Side-chain replacements in a minibinder for a DUF2249 protein

The target was a DUF2249 domain-containing protein from Aquisalimonas, possibly just one domain of it.

Target sequence: MAHTVPKSALEHQYTAVLDLRVHDPRERLPLLELTLGALTPGEDLLLVTDAEPERLRGHIHERYAGVYTWEQLESGPVLWRARLLRLSPDNPA

Starting binder: GYILEARKEGNRVTYRVLDEDGRWLALAFRLINPNVTVSAFVNDNGMFVLRLTDDDSGEIVGEYEFTRDAARRMIEQAQ

Modelled complex:
């Protein structure tokens, strides 16, 4: 079994999980943005990729500053996992 | 309730979630490896799931999960 963080081990249930490993890289950002748009404040998404998600992270940081946070949970070398949290307007980060 | 549909044509996958009012969400994307089987279902936690399983190994190689509420919001946003 590849070393992944199983959902049972985390006990945390994300509002969405998005595993992009099999996607054409050109489609990843639109899919991420669609999924993020479904979150309400306080909800979060688990993003899984098979390479450093530098472009995705940069886009979120640049365009959605103060709307979502990016917490890198695992940084390779096989899998990258990040938690993206929709911030509350009343309690921004 | 909701109807979940996954369809694969070559390397293109379509996942649809249809509500009781006939409104729907579609996700469409391309695969870098077309040797996968797609399945759509509701899991034990009530999440709407699209799962991609490698045809050769039988292992899960991709997965989308979202709560019923998130799916509903995505459907509403698509209208």
């Amino acid at each position: 079994m590849a070393h992944t963080v199983p959902k049972s081990a985390l006990e945390h249930q994300y509002t969405a999980v998005l595993d992009l490993r099999v996607h054409d890289p050109r489609e990843r950002l639109p899919l991420l943005e669609l999924t993020l748009g479904a979150l309400t404040p306080g909800e979060d998404l688990l993003l899984v990729t098979d390479a450093e998600p530098e472009r995705l992270r940069g886009h979120i940081h640049e365009r959605y500053a103060g709307v979502y946070t990016w917490e890198q949970l695992e940084s390779g070398p096989v899998l990258w996992r990040a938690r993206l949290l929709r911030l509350s307007p009343d309690n921004p980060a | 309730g909701y109807i979940l549909e996954a369809r694969k044509e070559g390397n293109r996958v379509t996942y649809r979630v249809l509500d009781e009012d006939g409104r729907w969400l579609a996700l469409a994307f391309r695969l870098i490896n077309p040797n996968v089987t797609v399945s759509a279902f509701v899991n034990d936690n009530g999440m709407f799931v699209l799962r991609l399983t490698d045809d050769d190994s039988g292992e899960i190689v991709g997965e989308y999960e979202f709560t019923r509420d998130a799916a509903r919001r995505m459907i509403e946003q698509a209208q």

None of these binders was made or tested, so every structure and binding effect here is a prediction.

The first mutant changed binder leucine 27 to isoleucine and arginine 73 to valine. Leu27, on a strand, had grazed target Leu31 and Leu34. Arg73, on the helix, had hydrogen-bonded to the backbone of target Ala38, rested on Thr40 and formed a salt bridge with Glu43. Predicted affinity fell sharply, and no reliable bound structure emerged. Valine lacks arginine's reach and charge, a plausible cause, although either replacement could have been responsible.

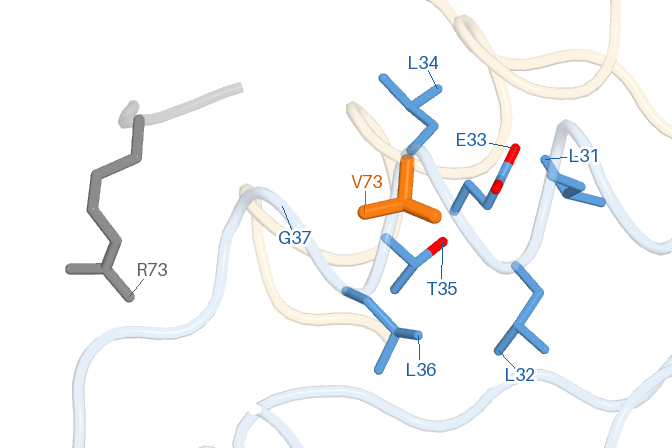
Arginine 73 to valine, overlaid on the earlier pose near target Leu31 to Gly37, with the old side chain gray, the new one orange and target residues blue. Here and below, any dashes link polar atoms that lie close in one sampled model; the text follows the consensus of the predictions, so the two can differ.

With the starting binder still the current lead, strand glutamate 63 went to leucine. Its backbone had paired with that of target Asp19. Predicted affinity rose, and this mutant became the current lead. The pairing survived, while binder Phe29 reached target Leu31 and the backbone of binder Ile60 bonded to target Arg21. Removing a negative charge beside an aspartate may have let the strand settle.

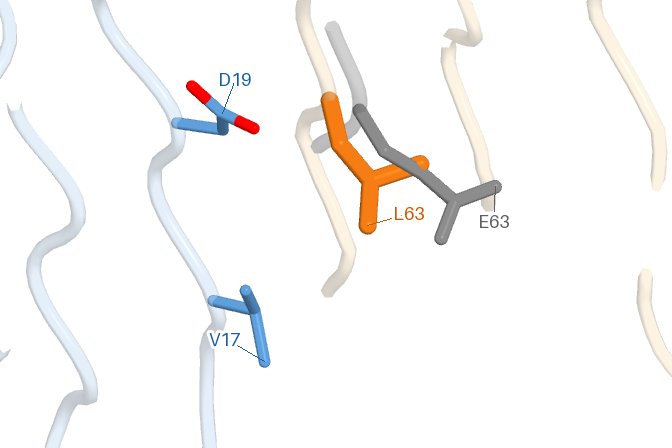
Glutamate 63 to leucine, with target Val17 and Asp19.

Next came methionine 47 to arginine on a strand and alanine 70 to leucine on the helix. Met47 had brushed target Gln13, Tyr14 and Thr15, and Ala70 had just reached target Thr15 and Ala38. Predicted affinity increased, and both replacements were carried forward. Arg47 hydrogen-bonded to the backbone of target Tyr14, and Leu70 nestled against target Thr15, Ala38 and Leu39. Leucine probably filled space that alanine left empty, but this pair alone could not assign the credit.

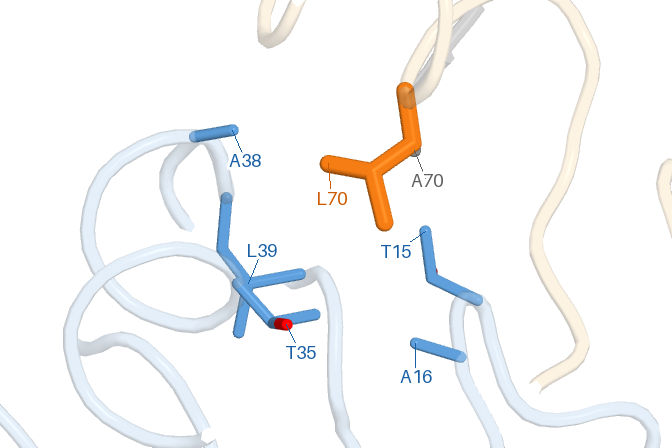
Alanine 70 to leucine, with target Thr15, Ala38 and Leu39.

Also on the helix, methionine 74, which lay against target Leu34, was changed to serine. This was expected to hurt badly. Serine only skimmed target Ala38, and binder Gln77 lost its packing on that residue. A small polar side chain probably covered this hydrophobic patch poorly.

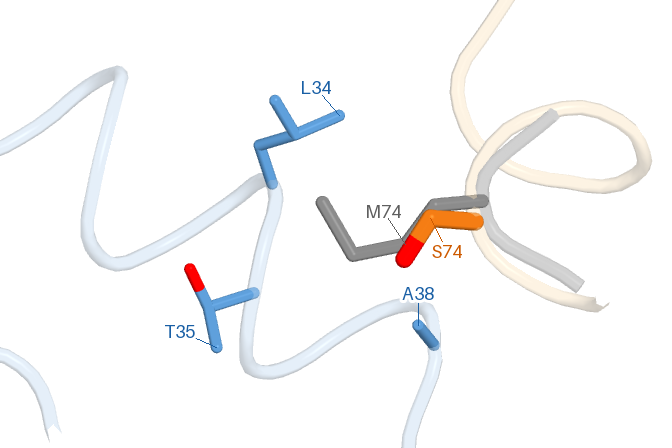
Methionine 74 to serine, with target Leu34, Thr35 and Ala38.

Another mutant combined asparagine 33 to leucine with leucine 63 to phenylalanine. Asn33, in a loop, had grazed target Val22, while Leu63 had leaned on target Val17 and paired with Asp19. Predicted affinity held steady, so the current lead stayed. Leu33 now met target Val22 and the new ring lay over Val17 and Asp19, but binder Ile32 and Met74 lost packing. Gains and losses may have canceled.

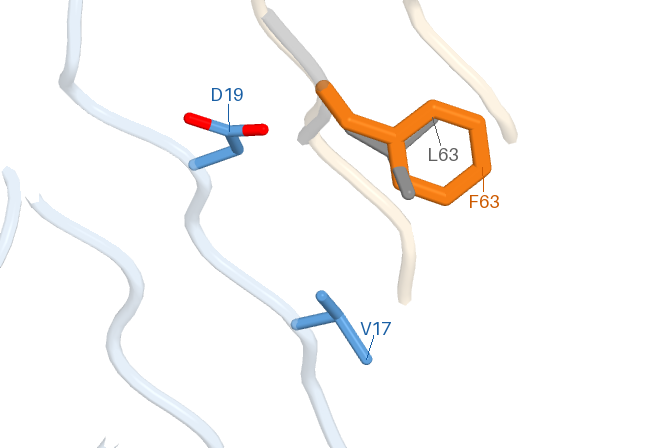
Leucine 63 to phenylalanine, with target Val17 and Asp19.

Binder leucine 31 to tyrosine was then paired with arginine 73 to histidine. Leu31, in a loop, had rested on target Val22, and Arg73 had engaged target Ala38, Thr40 and Glu43. Predicted affinity decreased steeply. Tyr31 still touched target Val22, though binder Ile32 no longer packed there. His73 kept the bond to target Ala38 but lost Thr40 and Glu43. Histidine is shorter and mostly neutral, so the missing salt bridge was a likely factor, as was crowding by tyrosine.

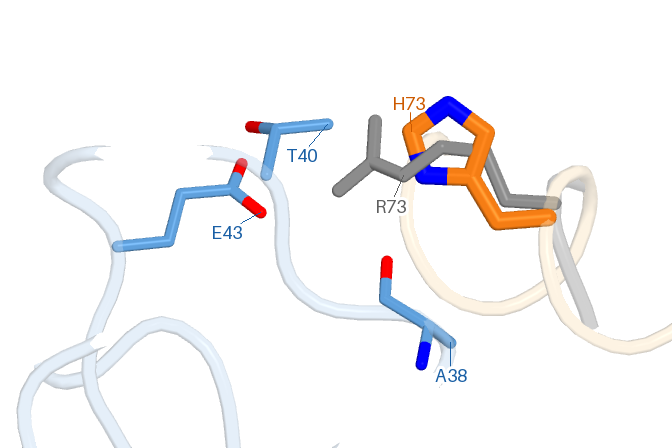
Arginine 73 to histidine, with target Ala38, Thr40 and Glu43.

The next replacements were valine 61 to leucine and leucine 70 to isoleucine. Val61, on a strand, had touched target Val22, and Leu70 had touched target Thr15, Ala38 and Leu39. There was little change in predicted affinity, and neither was kept. Both new residues retained those partners, suggesting some tolerance for aliphatic side chains of similar size.

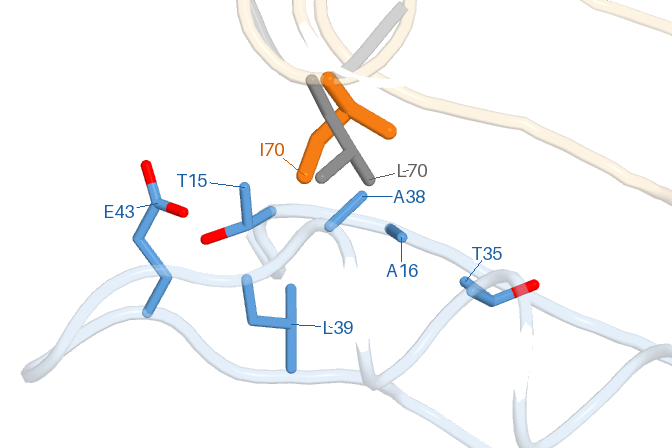
Leucine 70 to isoleucine, with target Thr15, Ala38 and Leu39.

Phenylalanine 29 to tyrosine came together with arginine 73 to isoleucine. Phe29, on a strand, had lain against target His23, and Arg73 had held its salt bridge to target Glu43. Predicted affinity fell a long way, leaving no trustworthy pose to inspect. The recurring decline without Arg73 pointed toward that residue, although it was never replaced alone.

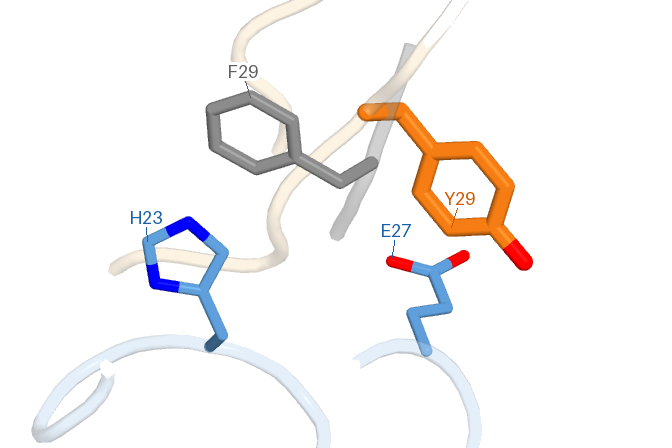
Phenylalanine 29 to tyrosine, overlaid on the earlier pose, with target His23 and Glu27.

A single replacement followed, phenylalanine 29 to leucine, again at the contact with target His23. It was expected neither to help nor to hurt, and the current lead remained. Leucine still packed against the histidine, so an aromatic ring seemed unnecessary.

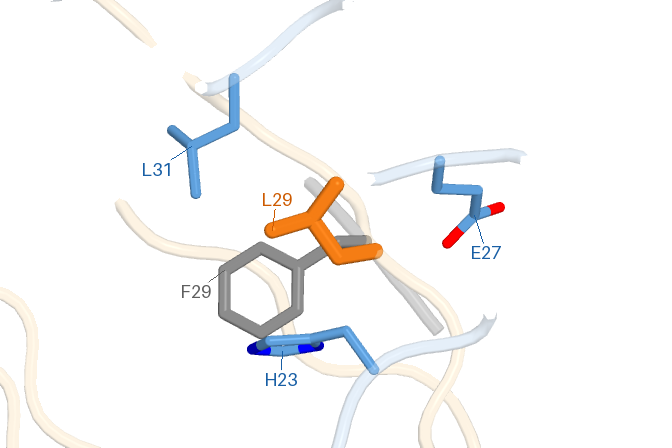
Phenylalanine 29 to leucine, with target His23, Glu27 and Leu31.

Then phenylalanine 29 went to arginine and phenylalanine 66 to glutamate. These strand residues had covered target His23 and Ala16, respectively. The decrease in predicted affinity was large, and the complex could not be modelled with confidence. Burying a charge means stripping away its water, a cost that may have arisen at either site.

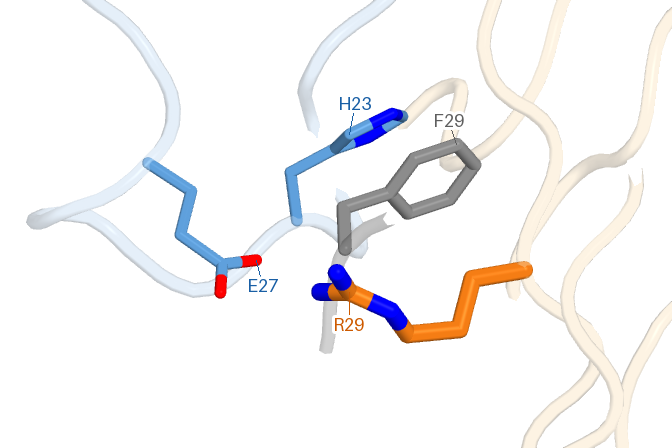
Phenylalanine 29 to arginine, overlaid on the earlier pose, with target His23 and Glu27.

Isoleucine 60 to glutamine, in a loop, was tried with glutamate 65 to leucine, on a strand. Both old residues had bonded through their backbones, to target Arg21 and Val17 respectively. Predicted affinity stayed level, and the pair was set aside. Both bonds persisted, and Leu65 added packing on target Val17. Because the main chain supplied these bonds, the side chains probably had some freedom.

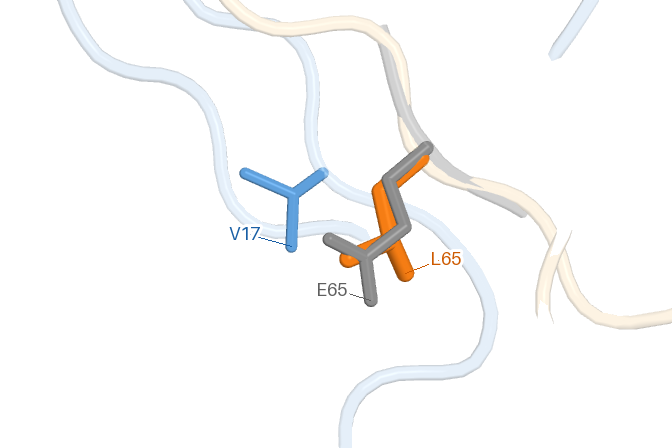
Glutamate 65 to leucine, with target Val17.

A further mutant carried arginine 30 to methionine and leucine 52 to asparagine, both on strands. Arg30 had made backbone bonds with target Asp24 and Glu27, leaning on the latter and sitting near the similarly charged Arg26. Leu52 had brushed target Val22. Predicted affinity scarcely moved, and the current lead stood. Met30 kept the backbone bonds, and Asn52 settled against target Val22. Relief from charge repulsion may have offset the lost packing on target Glu27.

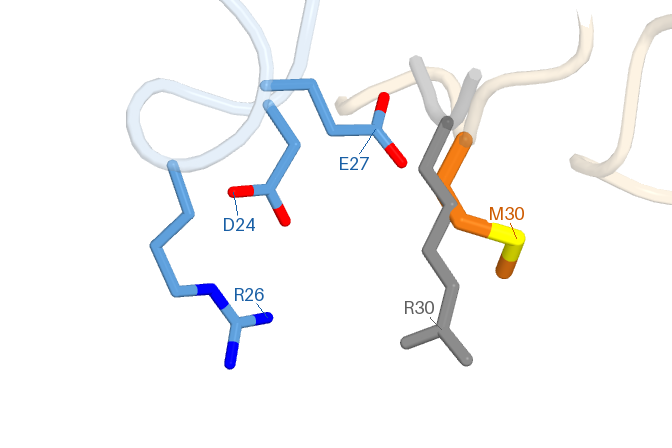
Arginine 30 to methionine, with target Asp24, Arg26 and Glu27.

Phenylalanine 29, the neighbor of target His23, was next changed to valine. This left predicted affinity about where it was, and was not adopted. Valine still reached the histidine, suggesting that modest hydrophobic cover sufficed.

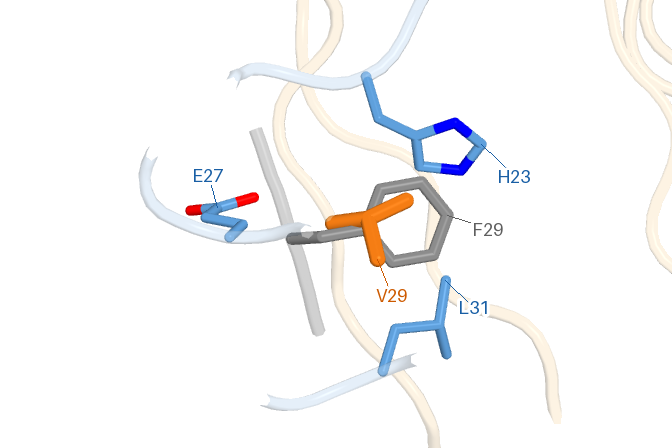
Phenylalanine 29 to valine, with target His23, Glu27 and Leu31.

Tyrosine 64 to asparagine was combined with threonine 67 to serine. Tyr64, on a strand, had packed against target Leu18 and Leu31 and hydrogen-bonded to Thr35. Thr67, in the following loop, had both packed and backbone-paired with target Thr15. Predicted affinity fell. Asn64 kept target Leu18 and found bonds to Asp19 and His23, but lost Leu31 and Thr35. Ser67 retained only the pairing, and binder residues 60, 61 and 63 shed contacts. New hydrogen bonds apparently could not make up for the lost packing.

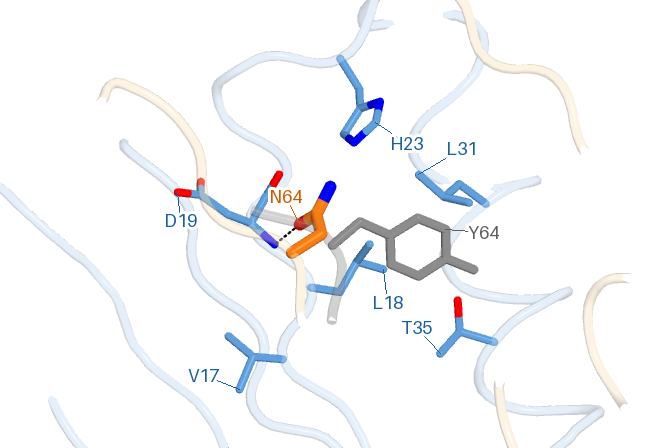
Tyrosine 64 to asparagine, with target Leu18, Asp19, His23, Leu31 and Thr35.

Then came arginine 30 to lysine and leucine 70 to tyrosine. Arg30 had bonded to target Asp24 and Glu27, and Leu70 had sat among target Thr15, Ala38 and Leu39. Together they were expected to hurt considerably. Lys30 kept the backbone bonds, while Tyr70 added contact with target Ala16 and Thr35, including a hydrogen bond to the latter's backbone. The contacts did not explain the decline. Since position 30 had accepted methionine, an oversized tyrosine was the likelier suspect.

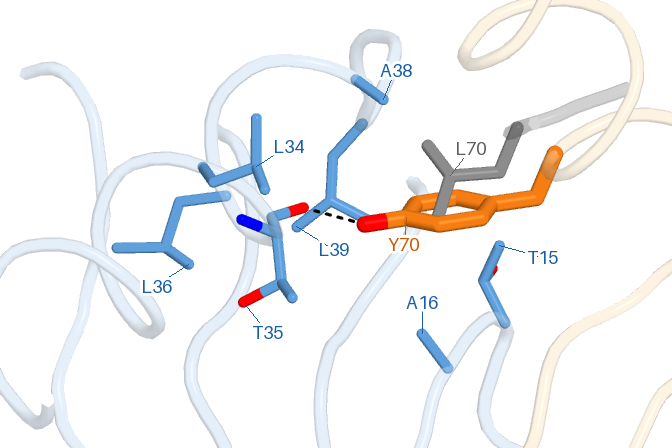
Leucine 70 to tyrosine, with target Thr15, Ala16, Thr35, Ala38 and Leu39.

Binder leucine 31 to glutamate was tested alongside glutamate 65 to leucine. Leu31 had covered target Val22, and Glu65 had paired with the backbone of target Val17. Predicted affinity decreased greatly. Glu31 sat near the negative target Asp24, and binder residues 30, 32 and 65 lost their backbone pairing. Leu65 had been tolerated in another mutant, so repulsion and lost packing at position 31 probably dislodged the binder.

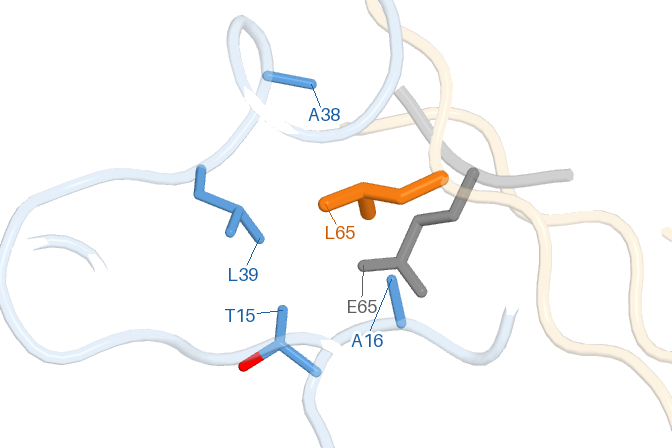
Glutamate 65 to leucine, with the old binder overlaid on the new pose near target Thr15, Ala16, Ala38 and Leu39.

Arginine 47, which bonded to the backbone of target Tyr14, was changed to serine. Predicted affinity was essentially unchanged, and the current lead kept its arginine. Serine made no lasting target contact. The bond thus seemed dispensable, suggesting that Leu70 had supplied most of their earlier joint gain.

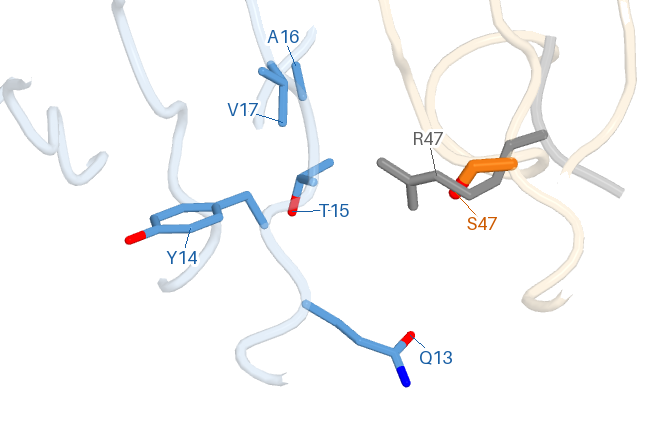
Arginine 47 to serine, with target Gln13, Tyr14 and Thr15.

Alanine 6 to leucine was paired with glutamine 77 to arginine. Ala6, on the first strand, had no stable target contact. Gln77, on the helix, had bonded to the backbone of target Gly37 and touched Ala38. Predicted affinity rose, making this the current lead. Arg77 kept those contacts and added packing on target Gly37, while Leu6 stayed clear of the target. Binder Val61 gained a backbone bond to target Arg21, and binder Met74 lost target Leu34. Arginine's longer chain may have helped, though an indirect effect of Leu6 remained possible.

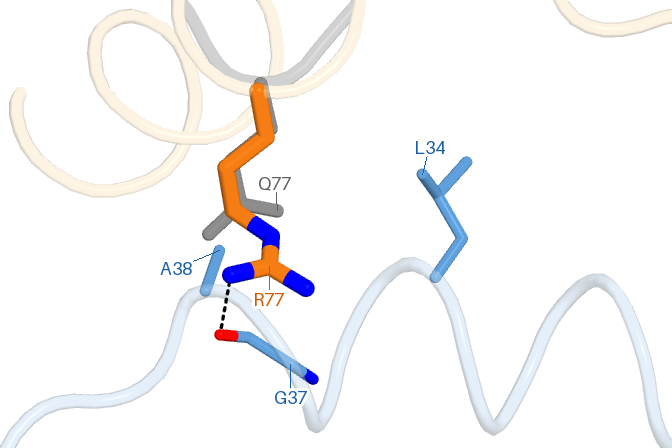
Glutamine 77 to arginine, with target Leu34, Gly37 and Ala38.

That mutant was the best overall, with a confidently modelled interface and predicted affinity far above the start. It carried the new binder residues Leu6, Arg47, Leu63, Leu70 and Arg77.

Final binder: GYILELRKEGNRVTYRVLDEDGRWLALAFRLINPNVTVSAFVNDNGRFVLRLTDDDSGEIVGLYEFTRDLARRMIERAQ

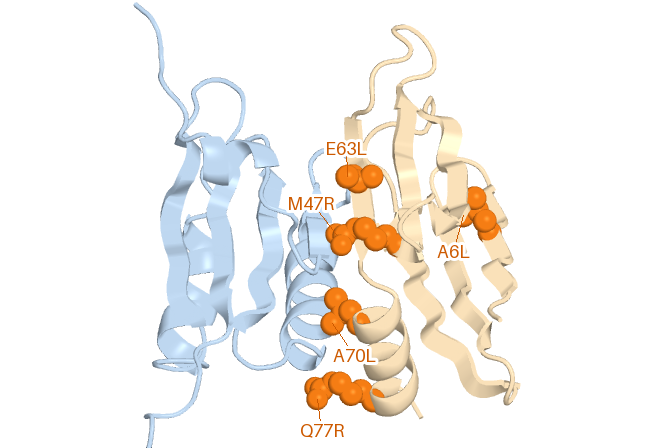
The final complex, with the target pale blue, the binder pale orange and the changed side chains as orange spheres.

Taken together, the predictions favored a binder that paired its backbone with the target in two places: binder residues 63, 65 and 67 along target Asp19, Val17 and Thr15, and binder residues 30 and 32 along target Asp24 and Val22. Around that frame, they favored hydrophobic side chains at binder positions 29, 31, 63 and 66, tyrosine at 64, and leucine or isoleucine at 70. On the helix, they favored methionine over serine at 74, arginine at 73 facing target Glu43, and probably arginine at 77 over target Gly37. Binder positions 30, 47, 60 and 65 allowed more variety.

The changes to avoid, mostly inferred from paired replacements, were losing binder Arg73, placing an acid near target Asp19 or Asp24, charging both binder positions 29 and 66, shrinking 64 or 74 to small polar residues, and putting a bulky tyrosine at 70.